How does a small protein hold on to a surface where greasy side chains lie right beside charged ones? Covering nonpolar groups is usually favorable, but covering a charge costs it its water, and the binder must offer something in return. That is the problem posed by this site, made of helices, loops and a little strand, on a bacterial universal stress protein.

The target sequence is: MTVQKILVPIDYSDHSYRALQWGVSLAEKYGAQMLLLHVLPKAVEEVSTHGPGWEDVPGYYYEGEASGRKPFQSEHIVIDLVEQAQGELYDLIRKEIKEPVSVMVKVAVGKPAEEILQVAREEVADLIVMGTHGRTGLRHMLLGSVAESLVRTAPCPVFTVRAGPTAES

The starting design, a 73-residue minibinder, is: SEYEKTYEELKKVIKNFFKKLPEFDERSFNIVHNVLVKKVKEFAESADEEYRESVKELEELLEEIKEEFKKLQ

The predicted pose of the binder on its target:
């Protein structure tokens, strides 16, 4: 068994930063590629939409029809939001990863557990490295809801990283 | 006009953002807020002077959104 692709979900919590550090170490040891994934909340799509999609279906070109895509500012907001989030992941790479590790980024919109699973399947991840909690996890719980779901349902092993003692006194 | 369409689209997006504030964490809020601030600035730079009050309205909405988000934190 080899590890060639490691998925590291990032929600910018202390737990996810620690998971990133472990992901880098593992990727370096295995010569694996890392994929950093940030999941924007589903509400992002609701900000960008301005009603039923009577004409705003993201276009694809098809032969014989020259309708093409029309640049609507409201439709392009989602693209701008995703690009901004991607930029922040690239900034994170520059700031935190000094090792010679191949790193890719991806941004998804939706529920974290669902989107992480989808990406793990699509990218054929060999390992998920993630924090036990995210930004909203309760301190007294052993696992946050996203980590718990992925441990049960992920198509590959899940490496969970505990935070050290929090400043809970 | 094209500026009127842009104004109405921006206002609608900003109001949708306002309705969904509890669903954002600080980082996703900042991503959306920053992009919308940029879009309003682009509109302000391109629109005729007659839209100056419309620009102020949009800027005030974005500031109100920021204050309301702080209360949710």
């Amino acid at each position: 068994m080899t590890v060639q692709k490691i998925l590291v979900p990032i929600d910018y919590s202390d737990h996810s930063y620690r998971a990133l550090q472990w992901g880098v170490s593992l990727a370096e040891k295995y010569g694996a590629q890392m994929l950093l994934l940030h999941v924007l909340p589903k509400a992002v799509e609701e900000v960008s939409t301005h009603g039923p999609g009577w004409e705003d279906v993201p276009g694809y070109y098809y032969e014989g029809e020259a309708s093409g895509r029309k640049p609507f500012q409201s439709e392009h907001i989602v693209i701008d939001l995703v690009e901004q989030a991607q930029g922040e992941l690239y900034d994170l790479i520059r700031k935190e990863i000094k090792e010679p590790v191949s790193v890719m980024v991806k941004v998804a919109v939706g529920k974290p557990a669902e989107e992480i699973l989808q990406v793990a399947r699509e990218e054929v991840a060999d390992l998920i490295v993630m924090g036990t909690h995210g930004r909203t996890g309760l301190r007294h719980m052993l696992l946050g809801s996203v980590a718990e779901s992925l441990v049960r349902t992920a198509p590959c092993p899940v490496f969970t990283v505990r935070a050290g003692p929090t400043a809970e006194s | 006009s094209e500026y009127e369409k842009t104004y109405e689209e921006l206002k609608k997006v900003i109001k949708n953002f306002f309705k969904k504030l509890p669903e954002f964490d600080e980082r996703s809020f900042n991503i959306v807020h920053n992009v919308l601030v940029k879009k309003v600035k682009e509109f302000a730079e391109s629109a005729d002077e007659e839209y100056r009050e419309s620009v102020k309205e949009l800027e005030e909405l974005l500031e109100e959104i920021k204050e309301e988000f702080k209360k949710l934190q």

Nothing here has been tested at the bench: every structure and every effect on binding is a model's prediction. Each mutant is built on the best design so far, called the template, and compared with it. Swaps are always in the binder.

The first mutant combines K20L, D25S and K38R. Lys20, in the binder's first helix, forms a salt bridge with the target's Glu46, and Asp25, in the loop, forms one with the target's Arg135. Lys38, in the second helix, has no steady partner. How does this mutant bind compared with the template? It is predicted to bind more tightly. Leu20 lies against the target's Glu46 and Val47, Ser25 only grazes Arg135, and Arg38 hydrogen-bonds to Gln84. The binder's Glu23 also no longer sits close to the like charge of Glu46. Nonpolar contact and reduced repulsion may outweigh the lost salt bridges, though no single swap can be credited. All three enter the template.

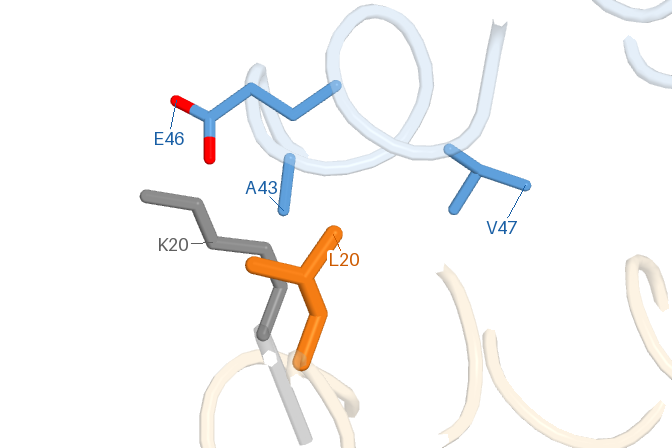
K20L beside the target's Ala43, Glu46 and Val47, with the old side chain gray, the new one orange and target residues blue. In every panel, a dashed line is a polar contact in that particular model; the description keeps to bonds found in a majority of the models.

L10G removes a first-helix side chain that rests on the target's Phe72. How does binding shift, if at all? In the model, it hardly shifts. Gly10 scarcely reaches Phe72, but the binder's Thr6 now meets the target's Pro71 and Phe72, and its Val13 meets Ile77. These neighbors may make up for the missing leucine. The template keeps Leu10.

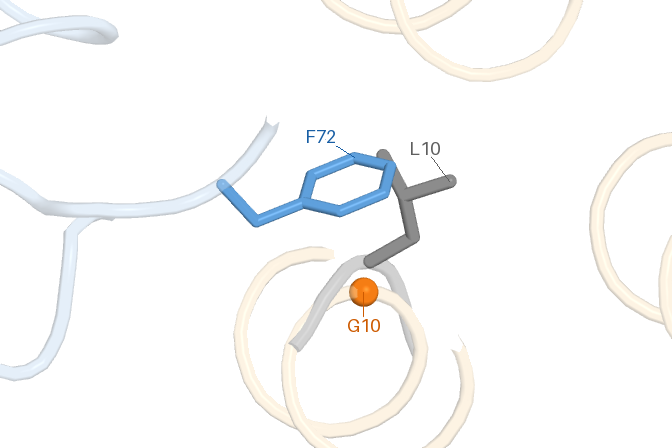
L10G beside the target's Phe72.

Now take V13H, N16S and K39Y together. Val13 touches the target's Val47 and Phe72, Asn16 leans on Val47 and hydrogen-bonds to its backbone, and Lys39 touches Phe72 and pairs with Asp80. Does the binder hold on more or less avidly? Less avidly, the prediction suggests. His13 hydrogen-bonds to the target's His50, Ser74 and Val47 backbone, Ser16 bonds to the Glu46 backbone instead, and Tyr39 touches Phe72, Ile77 and Asp80. Meanwhile the binder's Leu20 and Phe24 lose Val47. The new hydrogen bonds may not repay the disturbed packing, but this mutant cannot tell us which swap is responsible. The template is unchanged.

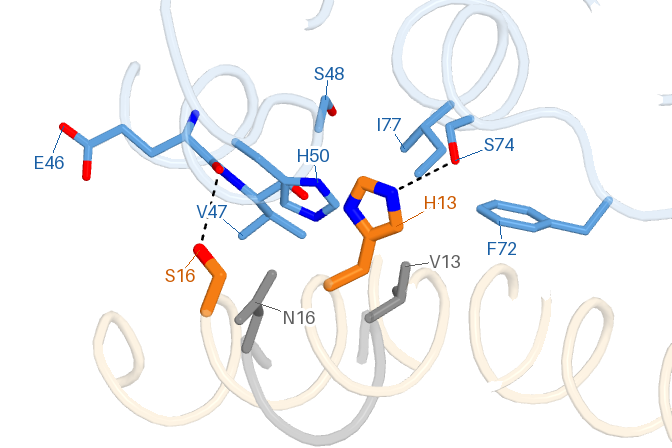
V13H and N16S among the target's Glu46, Val47, Ser48, His50, Phe72, Ser74 and Ile77.

K39Y alone replaces that same lysine, with its Phe72 contact and its salt bridge to the target's Asp80. Where does this mutant stand? Ahead of the template in predicted binding. Tyr39 lies against the target's Ile77 and Asp80 and hydrogen-bonds to the latter, although the binder's Arg38 loses its bond to Gln84. Tyrosine probably suits this mixed patch by offering a ring to the isoleucine and a hydroxyl to the aspartate. The previous setback therefore seems to trace to V13H, N16S or both. K39Y joins the template.

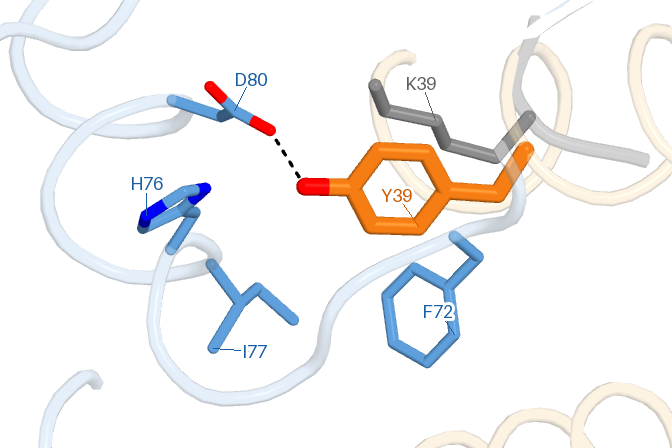
K39Y with the target's Phe72, His76, Ile77 and Asp80.

V35N changes a second-helix valine that nestles against the target's Asp80, Leu81 and Gln84. Is the mutant better, worse or the same at binding? Far worse, by prediction. The model can no longer place the binder with confidence, so there are no new contacts to read. Plausibly a polar amide is costly to bury against the target's leucine. Val35 stays.

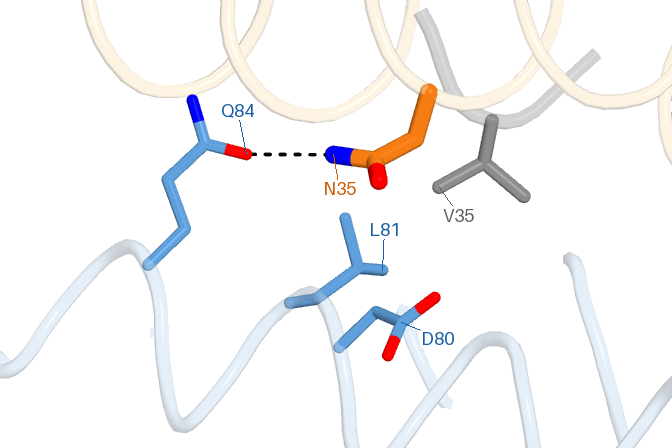
V35N near the target's Asp80, Leu81 and Gln84.

F24E puts a carboxylate in the binder's loop, where Phe24 covers the target's Pro41, Ala43 and Val44. Would you class it as affinity-enhancing, affinity-reducing or neutral? It is computed to be strongly affinity-reducing. Glu24 finds no lasting partner, and the binder's Phe17 and Leu20 both lose the target's Val47. This nonpolar patch presumably offers a charge nothing to replace its water. The swap is dropped.

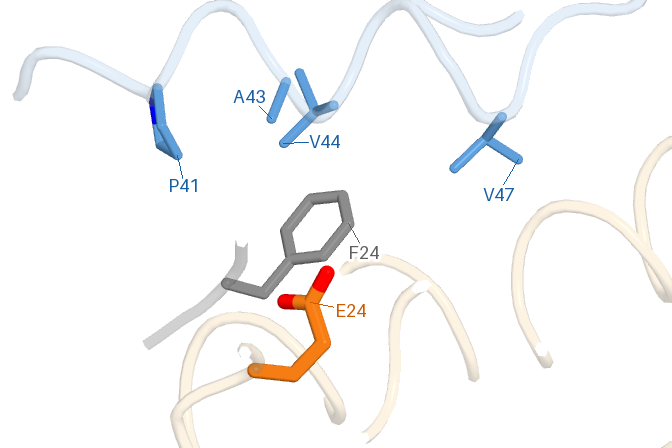
F24E near the target's Pro41, Ala43, Val44 and Val47.

F24L replaces the same ring, over the target's Pro41, Ala43 and Val44, with a branched aliphatic group. How does this mutant bind next to the template? It is predicted to bind about as well. Leu24 only brushes Pro41 and Val44, while the binder's Leu20 picks up Ala43 and its Val32 picks up Val47, which Phe17 loses. An aromatic ring is apparently not essential, perhaps because neighbors can adjust around leucine. The template keeps Phe24.

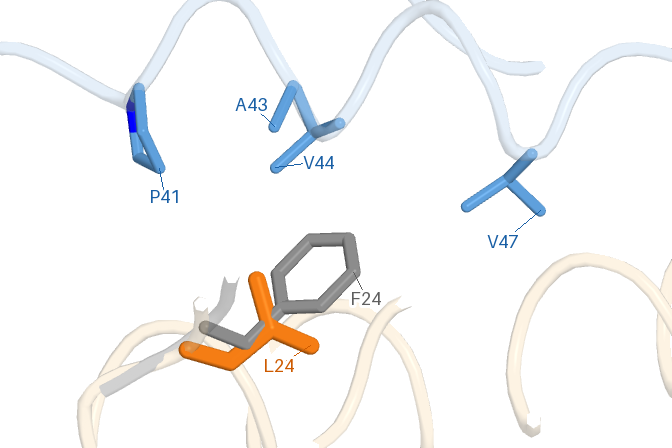
F24L near the target's Pro41, Ala43, Val44 and Val47.

F24M offers that Pro41, Ala43 and Val44 patch a flexible, unbranched side chain in place of the ring. Which way does binding shift, if it does? Sharply downward, in the model. Met24 just grazes the target's Val44, the binder's Phe17 loses Val47, and its Glu23 loses Ala43. Being nonpolar is evidently not enough. Shape or flexibility may matter, but leucine also makes little contact, so the contacts do not explain the gap between them. Phe24 remains.

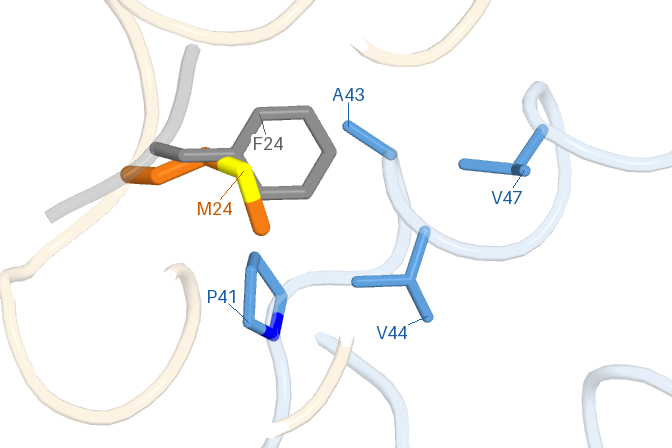
F24M near the target's Pro41, Ala43, Val44 and Val47.

R27F alters a second-helix arginine that lies on the target's Tyr12 and forms a salt bridge with Glu88. Is the target then bound more or less avidly? More avidly, it seems from the prediction. Phe27 keeps Tyr12, packs against Glu88 and also reaches the target's His38. A ring among these aromatic neighbors is probably worth more than a salt bridge that must compete with water. R27F is carried into the template.

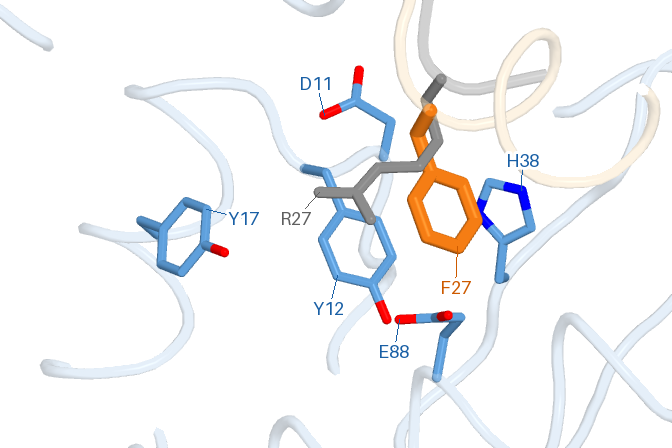
R27F with the target's Asp11, Tyr12, Tyr17, His38 and Glu88.

F24V brings a short, branched side chain to the loop position that covers the target's Pro41, Ala43 and Val44. Where does it stand relative to the template? Far behind in predicted binding. Val24 retains only Pro41 from that patch and makes a backbone hydrogen bond to the target's Arg135. The whole binder shifts, and its Phe17 and Leu20 come off Val47. Valine may be too short to preserve the original seating. The swap is not kept.

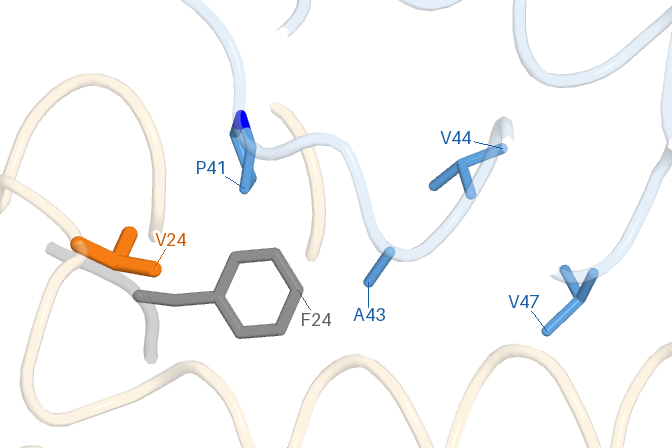
F24V near the target's Pro41, Ala43, Val44 and Val47.

V35T, R38W and Y39F all fall on the second helix. Val35 sits on the target's Asp80, Leu81 and Gln84, Arg38 skims Asp80 and Gln84, and Tyr39 touches Phe72 and Ile77 while hydrogen-bonding to Asp80. Is the mutant better, worse or the same? Its computed binding is much worse, and no reliable binding arrangement emerges. Threonine adds polarity at position 35, as asparagine did, tryptophan adds bulk, and phenylalanine lacks the hydroxyl for Asp80. Any of these could contribute, and none is adopted.

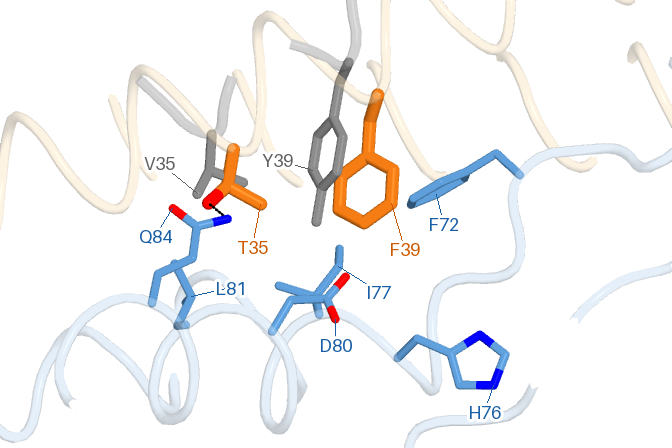
Y39F and V35T near the target's Phe72, His76, Ile77, Asp80, Leu81 and Gln84.

L10E, F17M and L20R fall on the first helix, where Leu10 touches the target's Phe72, Phe17 touches Val47, and Leu20 touches Glu46 and Val47. Does the set enhance affinity, reduce it or leave it alone? It is predicted to reduce it greatly. Glu10 and Met17 keep the old partners, while Arg20 gives up Val47, meets Ala43 and forms a salt bridge with Glu46. The binder's Phe24 loses the target's Pro41. Charges beside nonpolar surfaces may be the trouble, though the swaps cannot be judged separately. The template stands.

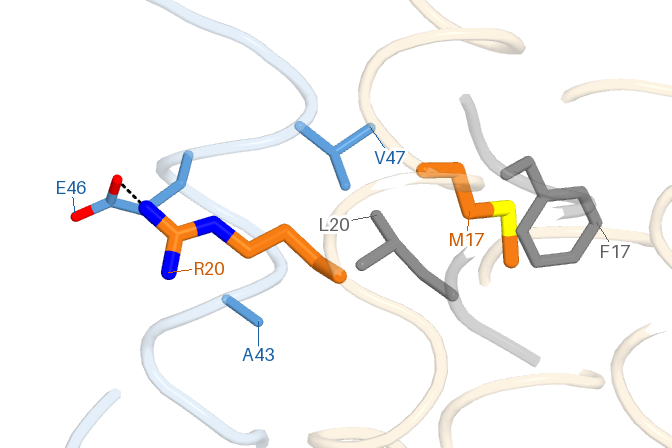
L20R and F17M beside the target's Ala43, Glu46 and Val47.

E42N removes the charge from a second-helix glutamate that barely reaches the target's Lys70. How does its binding compare with the template's? The model has it binding much the same. Asn42 makes no steady contact, suggesting that this fringe position contributes little with either residue. Glu42 stays.

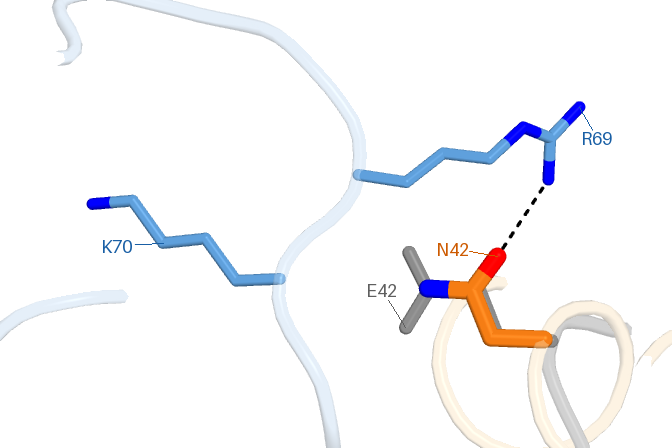
E42N near the target's Arg69 and Lys70.

N16I replaces the asparagine that rests on the target's Val47 and hydrogen-bonds to its backbone. Does binding shift, and which way? The prediction shifts steeply downward. Ile16 still touches Val47, but its side chain cannot hydrogen-bond. Despite some new contacts elsewhere, the binder's Leu20 loses the target's Val47, Phe24 loses Ala43, and Ser28 loses Pro41. The asparagine's bond may hold the first helix in register, which would also fit the earlier Ser16 mutant, where the bond moves to another residue. Asn16 is retained.

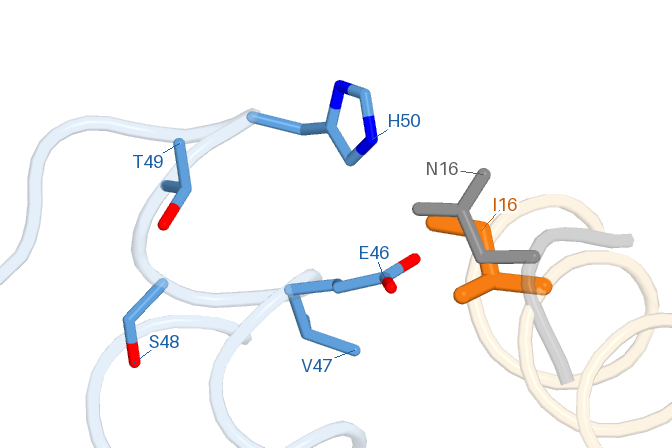
N16I beside the target's Glu46, Val47, Ser48, Thr49 and His50.

I31K changes a second-helix isoleucine that fits against the target's Leu81, Gln84 and Ala85. Does the binder now bind more or less avidly? Far less avidly, according to the model. Lys31 trades that packing for a salt bridge with the target's Glu88, while the binder's Phe27 loses Glu88 and its Val35 loses Gln84. The charge pair probably cannot repay the loss of a snug nonpolar fit. Ile31 stays.

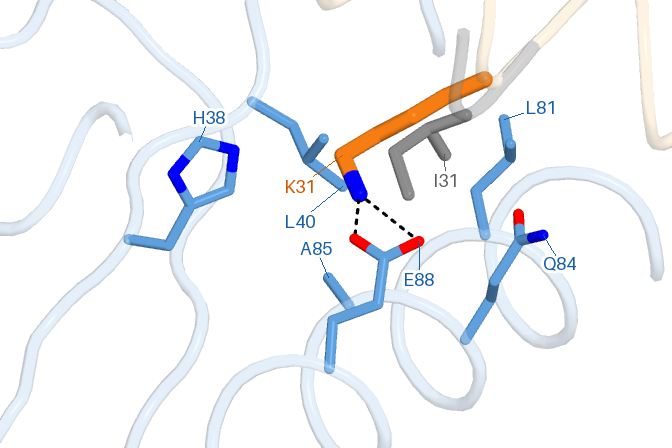
I31K among the target's His38, Leu40, Leu81, Gln84, Ala85 and Glu88.

The best design overall carries K20L, D25S, R27F, K38R and K39Y. It is predicted to bind far better than the starting design, with a confidently modelled interface.

Its sequence is: SEYEKTYEELKKVIKNFFKLLPEFSEFSFNIVHNVLVRYVKEFAESADEEYRESVKELEELLEEIKEEFKKLQ

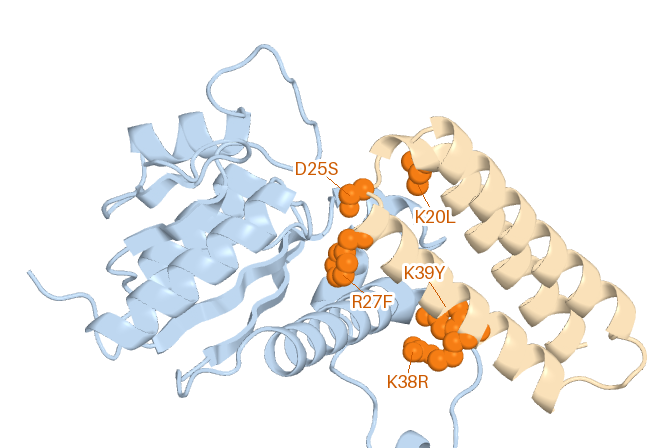
The whole final complex, with the target pale blue, the binder pale orange and the side chains that differ from the start shown as orange spheres.

So what does this target want from a binder? The predictions favor nonpolar side chains at binder positions 31 and 35, isoleucine and valine here, against the target helix bearing Leu81. They favor aromatic rings on either side: Phe27 by the target's Tyr12 and His38, and Tyr39 by Ile77, with a hydroxyl for Asp80. In the loop, position 24 does best with phenylalanine or leucine at the target's Pro41 and Val44. On the first helix, they favor Asn16 bonded to the backbone of the target's Val47. Phe17 and Leu20 pack around that valine, though neither was tested alone. Positions 10 and 42 tolerate the single swaps tried.

The predictions disfavor glutamate, methionine or valine at position 24, lysine at 31, asparagine at 35 and isoleucine at 16. Above all, they argue against giving up close packing for a salt bridge simply because a target charge lies nearby.